Biochemist: Which surface of the target does this binder cover? The target is a DUF1508 domain-containing protein from Morganellaceae, and the design is a 75-residue minibinder.

Target sequence: MAAGHYDLKKTKNGQFYFNLVAANGDIILSSEMYTTKAAANKGIHSVQVNSPDKTRHEVRKNKSGKPYFVLKARNHQIIAISETHANEASMKKSIQSVIKIGPTESIRDLTKQN

Starting binder: MASLLSVLTPEFMEDIMIMFRSFQREVQWQMRRDAREGGSGSSPEEDARWMAEMMRQMMRDIREEIERRMRAAAQ

In silico complex, binder last:
């Protein structure tokens, strides 16, 4: 995997969120919704700081038994959630990818699109 | 026990609130994802088991935080 980046986005309702995107275009992590752009940017910073720490990644299973993971800050706040994976091997590979690319300072601000 | 009372600080209560909010957001996230994917197909029994597991995870986080604070207070 080459370098990834963050996409900062705005919803129709004026809320903000971000995705961590791999070089191949896959969305690896998605944030919660924020009421301000500043809060979303602080969320990106939190992912950058916490993602290298393997212990901040916690595995889960959804209602269908499919695996996903969450990334937590030190205070137990969930700052991002992965997409659902087909199996645990895919999820674990994605965790390693997040550890590697999460610190990237590459951010695309998509909130200004007309 | 006095050591348990010593960990019931405003900072601890704030952390508990964060854990509860995180539980709510994760549940809400899964509900929205299920809707986007045309429903999960789960039965009410499977939904209840999943919710119980999510609640157990939150309670485990709370227990671990209490234990961590009690260890720190004992030093």
């Amino acid at each position: 995997m080459a370098a990834g980046h963050y996409d900062l986005k705005k919803t129709k309702n004026g809320q903000f969120y971000f995705n961590l995107v791999a070089a191949n275009g896959d969305i690896i992590l998605s944030s919660e919704m924020y009421t301000t752009k500043a809060a979303a940017n602080k969320g990106i910073h939190s992912v950058q700081v916490n993602s290298p720490d393997k212990t901040r990644h916690e595995v889960r299973k959804n209602k269908s038994g499919k695996p996903y993971f969450v990334l937590k800050a030190r205070n137990h706040q969930i700052i991002a959630i992965s997409e659902t994976h087909a199996n645990e091997a895919s999820m674990k590979k994605s965790i390693q990818s997040v550890i590697k690319i999460g610190p990237t300072e590459s951010i695309r601000d998509l909130t200004k699109q007309n | 026990m006095a050591s348990l009372l010593s960990v019931l600080t405003p900072e601890f209560m704030e952390d508990i609130m964060i854990m509860f909010r995180s539980f709510q957001r994760e549940v809400q996230w899964q509900m929205r994802r299920d809707a986007r994917e045309g429903g999960s197909g789960s039965s009410p029994e499977e939904d209840a088991r999943w919710m119980a597991e999510m609640m157990r995870q939150m309670m485990r986080d709370i227990r671990e935080e209490i234990e961590r604070r009690m260890r720190a207070a004992a030093q």

Structural biologist: The binder's second and third helices lie across several strands and their adjoining loops. There the target offers hydrophobic I78 and I81 and aromatic Y68, along with charged residues such as E32, R60 and K63. All the structures and binding outcomes here are computer predictions, not measurements.

Biochemist: Each round edits the current lead, initially the starting design. What about I18→A with R33→I, both in helix 2?

Structural biologist: I18 rests against target Q77, while R33 forms a salt bridge with target E83 and hydrogen bonds to T84 and the S82 backbone. The pair is expected to hurt. A18 only grazes the target and I33 makes no lasting contact, so either loss could be responsible.

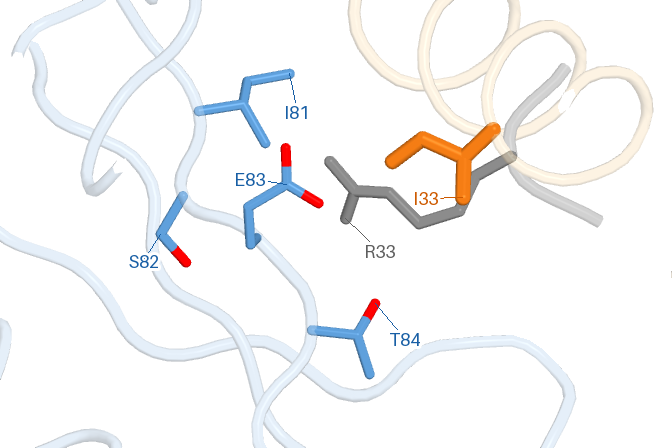
R33→I near target S82, E83 and T84, with the old side chain gray, the new one orange and target residues blue. Only one of the repeated predictions is pictured each time, with dashes for its possible hydrogen bonds; the text goes by what most predictions agree on, which may be fewer bonds.

Biochemist: And I18→T with E65→N?

Structural biologist: I18 again starts against target Q77, and E65, in helix 3, hydrogen-bonds to target H76. These edits are predicted to diminish binding. T18 touches target N75 and Q77, but the shorter N65 loses hold of H76, which may contribute.

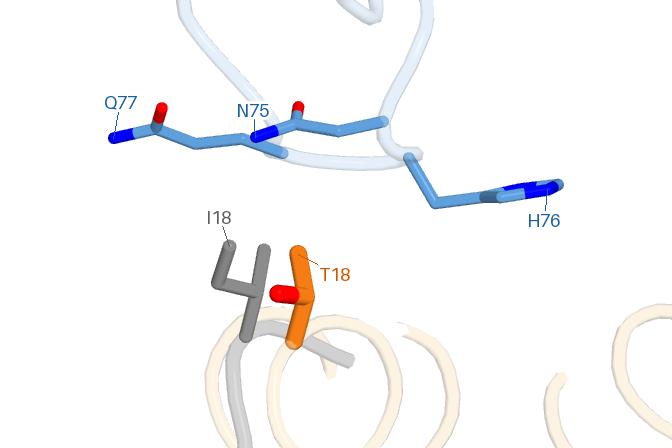
I18→T beside target N75, H76 and Q77.

Biochemist: What does W50→F do alone?

Structural biologist: W50, in helix 3, lies against target N62 and K63 and hydrogen-bonds to the K61 backbone. The edit is expected to hurt. Phenylalanine keeps the packing but lacks the ring NH, and losing that bond probably matters in this setting.

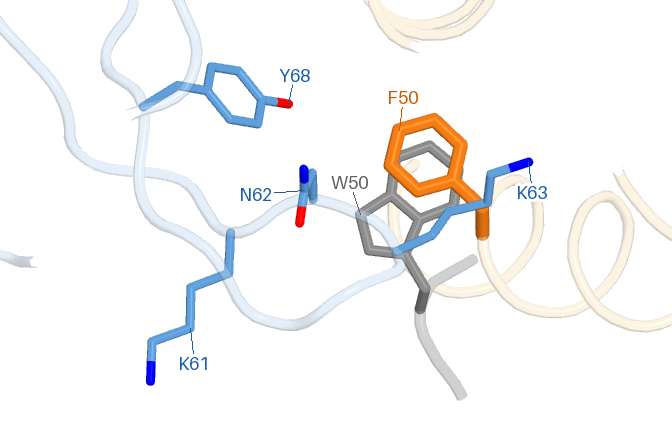
W50→F beside target K61, N62 and K63.

Biochemist: How about R25→W, in helix 2?

Structural biologist: R25 makes a salt bridge with target E32. Replacing it is predicted to boost binding, and this becomes the current lead. Tryptophan spreads over target S31, E32 and I78 through I81, while binder E26 also gains contact with I81. Burying that largely hydrophobic patch likely outweighs the lost charge pair.

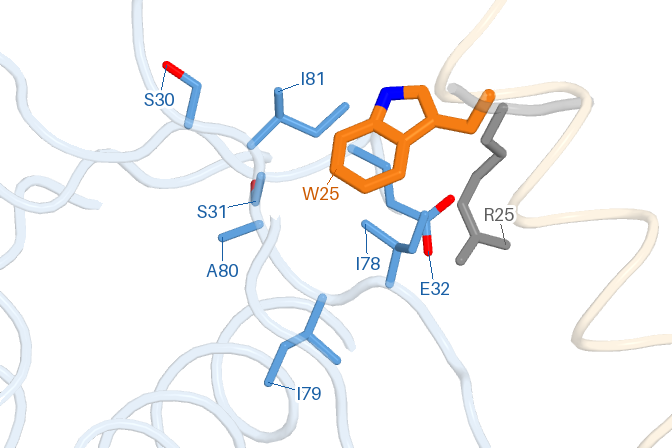
R25→W with target S31, E32 and I78 through I81.

Biochemist: And R21→Y, one helical turn away?

Structural biologist: In the current lead, R21 pairs with target E32. Predicted binding stays about the same, so the edit is not kept. Tyrosine leans on E32 and hydrogen-bonds to it, perhaps an even trade for the salt bridge.

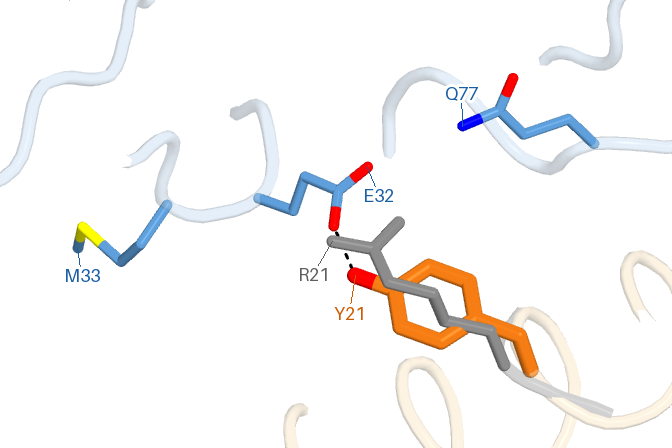
R21→Y near target E32, M33 and Q77.

Biochemist: What happens with E26→Y and D34→P?

Structural biologist: E26 sits against target I78 and I81, with a salt bridge to target R60 and a hydrogen bond to Y68. D34 pairs with target K63. This round is expected to hurt badly. No reliable bound arrangement emerges, so the new contacts are unknown. Tyrosine might crowd its site, and proline might disrupt helix 2.

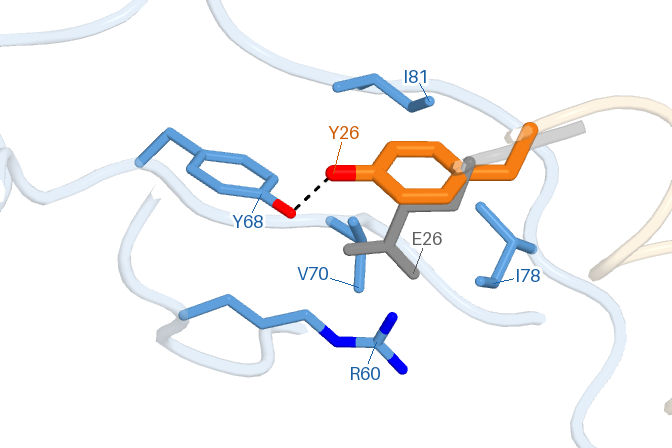
E26→Y among target R60, Y68, I78 and I81.

Biochemist: What about W29→H with E46→A?

Structural biologist: W29, in helix 2, touches target I81, while E46, in helix 3, has no stable target partner. Together the edits are expected to help, and both are carried forward. H29 still touches I81, A46 stays off the target, and binder R33 regains a hydrogen bond to the target's S82 backbone. These small shifts don't clearly explain the gain.

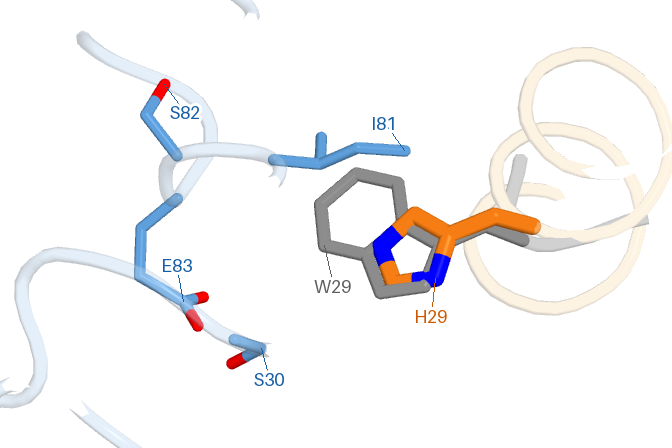
W29→H near target S30 and I81.

Biochemist: And W25→K with Q30→V?

Structural biologist: W25 covers the target patch from I78 to I81, and Q30, also in helix 2, meets target Y68. The combination is predicted to diminish binding sharply. V30 still meets Y68, but K25 offers only a salt bridge to target E32, and binder D34 loses its bridge to target K63. Uncovering the hydrophobic patch is a likely cause, though the edits aren't separated.

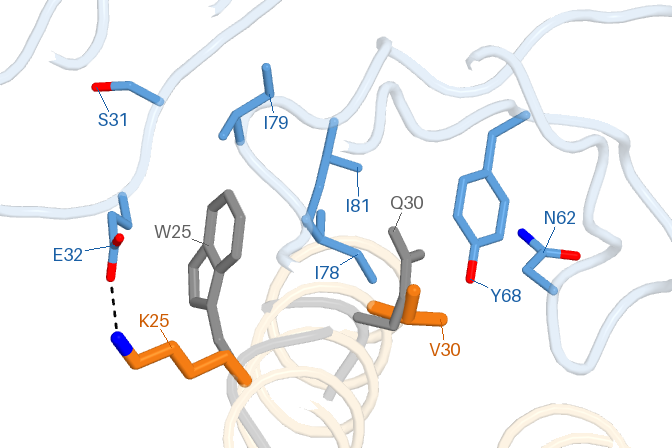
W25→K and Q30→V with target E32, Y68, I78 and I81.

Biochemist: How does R33→Q fare?

Structural biologist: R33 bonds to target S82, E83 and T84. Little change in binding is expected, and the current lead stands. Glutamine merely brushes T84, suggesting that arginine's polar network adds little here.

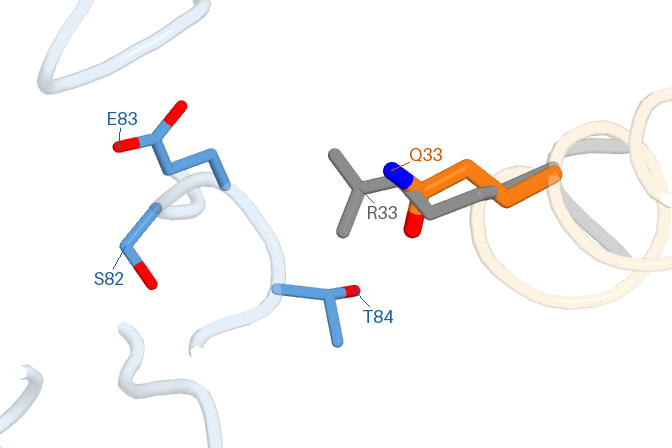
R33→Q beside target S82, E83 and T84.

Biochemist: Suppose R33→Q comes with W50→F?

Structural biologist: R33 starts with those same partners, and W50 with target K61, N62 and K63. Predicted binding is essentially unchanged, so neither edit is kept. Q33 hydrogen-bonds to target T84, and F50 again lacks the bond to K61. The contacts don't explain why the earlier penalty disappears.

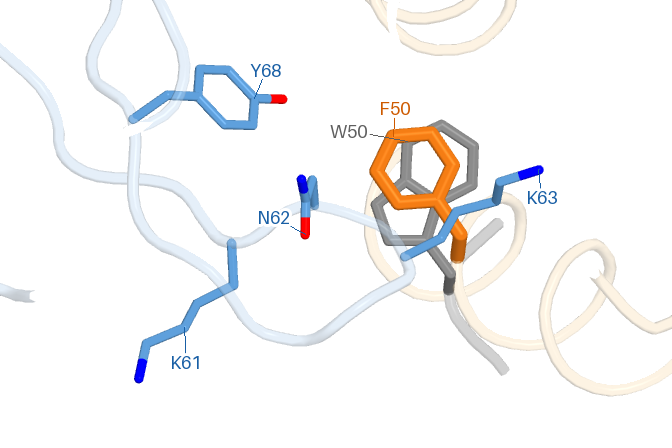
W50→F near target K61, N62, K63 and Y68.

Biochemist: What about W25→F with D61→E?

Structural biologist: W25 spans target S31, E32 and I78 through I81. D61, in helix 3, pairs with target K72 near the like-charged E58. These edits are expected to hurt. E61 keeps the same neighbours, while the smaller F25 no longer reaches target I79, so reduced coverage is a plausible reason.

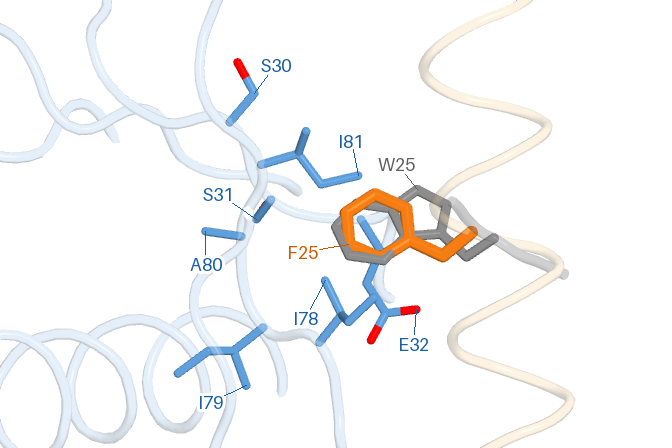
W25→F with target S31, E32 and I78 through I81.

Biochemist: And S22→F with S42→L?

Structural biologist: S22, in helix 2, nestles against target I78 and hydrogen-bonds to its backbone. S42, in a loop, skims target K63. The pair is predicted to diminish binding greatly, and the binder can no longer be placed with confidence. Phenylalanine cannot make serine's bond and may be too bulky, although L42 could share the blame.

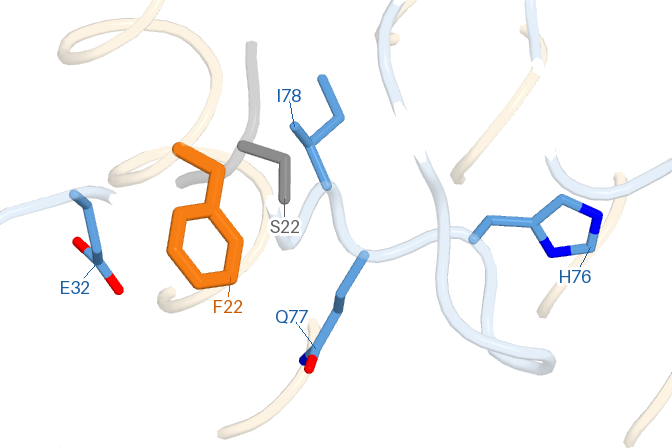
S22→F near target H76, Q77 and I78.

Biochemist: What comes of I18→L with Q30→R?

Structural biologist: I18 now contacts target N75 and Q77, and Q30 rests on target Y68. This round is expected to hurt. L18 retains only Q77. R30 adds contact with target I81 and bonds to the S82 backbone, but binder R33 loses its bonds to S82 and T84, and binder D34 its bridge to target K63. The two arginines may be competing for one site.

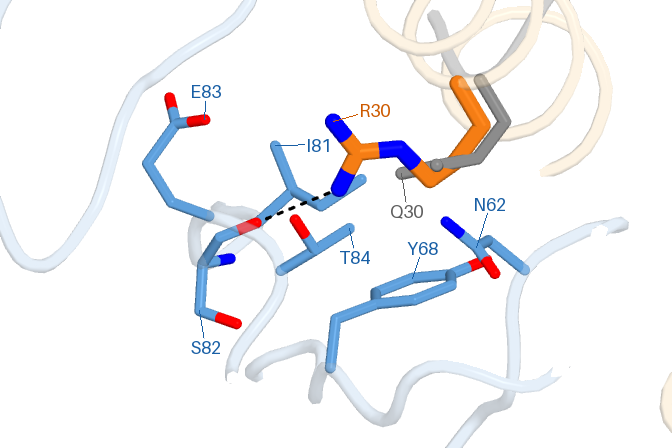
Q30→R among target Y68, I81 and S82.

Biochemist: How about W50→F with M54→I?

Structural biologist: W50 engages target K61 through K63, and M54, a turn along helix 3, lightly touches target R60 and Y68. Together they are predicted to boost binding, and both edits enter the current lead. F50 loses the backbone bond but now reaches target Y68, while I54 stays at the margin. Binder M31 gains contact with target K63, and binder R60 pairs with target E58, though near the like-charged K72. Isoleucine may help the smaller ring settle differently.

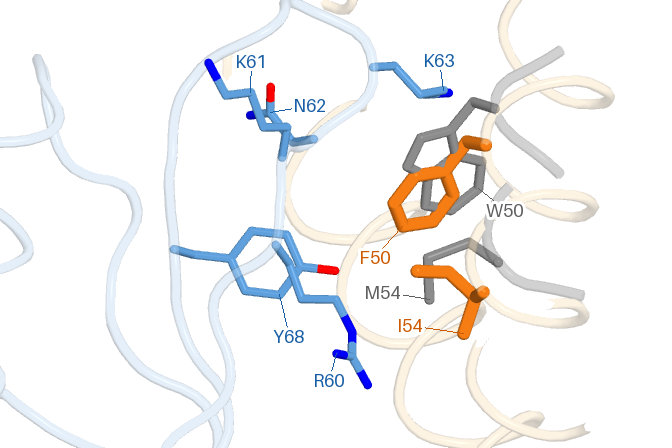
W50→F and M54→I with target R60, N62, K63 and Y68.

Biochemist: And H29→Y with the binder's R60→K?

Structural biologist: H29 touches target I81, and binder R60 has that bridge to target E58. Binding is predicted to hold about level, so the current lead stays. Y29 keeps the I81 contact, K60 disengages, and binder E65 bonds to target H76. Losing an attraction to E58 and a repulsion from target K72 may roughly cancel.

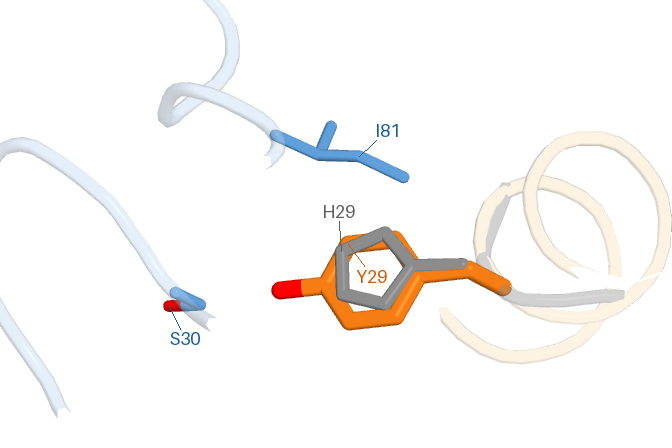
H29→Y beside target S30 and I81.

Biochemist: What about D15→S with W25→R?

Structural biologist: D15, in helix 2, just grazes target N75, while W25 covers the hydrophobic patch. The edits are expected to hurt severely. S15 has no persistent contact, and R25 touches only target E32. As with lysine, lost packing is the likelier cause.

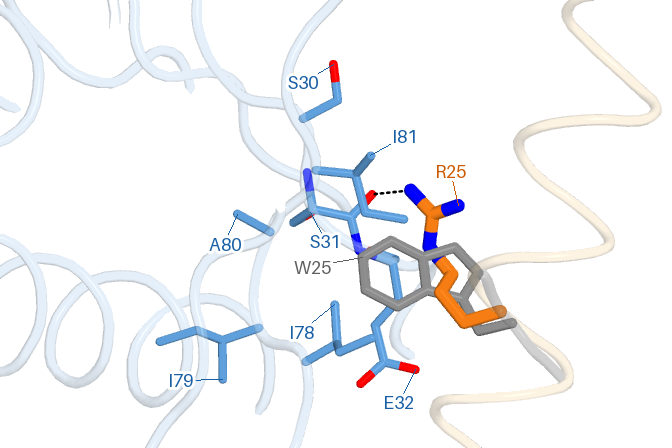
W25→R with target S31, E32 and I78 through I81.

Biochemist: Which design comes out best overall?

Structural biologist: The one carrying R25→W, W29→H, E46→A, W50→F and M54→I. It is predicted to bind far better than the start, with a confidently modelled interface.

Final binder: MASLLSVLTPEFMEDIMIMFRSFQWEVQHQMRRDAREGGSGSSPEADARFMAEIMRQMMRDIREEIERRMRAAAQ

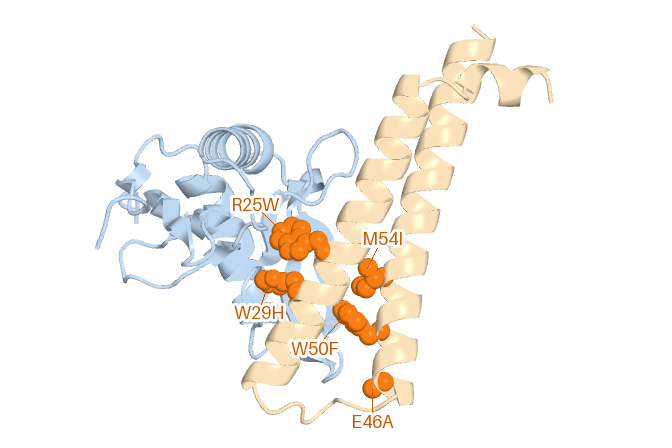
The final complex, with the target pale blue, the binder pale orange and side chains that differ from the start as orange spheres.

Biochemist: So what does this target want from a binder?

Structural biologist: Most clearly, the predictions favor tryptophan at binder position 25, covering target I78 through I81. They also favor a small hydrogen-bonding serine at 22 against the I78 backbone, glutamate at 26 facing target R60 and Y68, and aspartate at 34 near target K63, though that evidence comes from paired edits. The same caution applies to keeping binder I18 against target Q77 and binder Q30 against Y68.

On helix 3, they favor an aromatic ring at 50 beside target N62 and K63, with phenylalanine coming out ahead only alongside isoleucine at 54. Position 29 appears to accept histidine or tyrosine, and 33 arginine or glutamine. They argue against lysine or arginine at 25, bulky rings at 22 or 26, and proline within helix 2.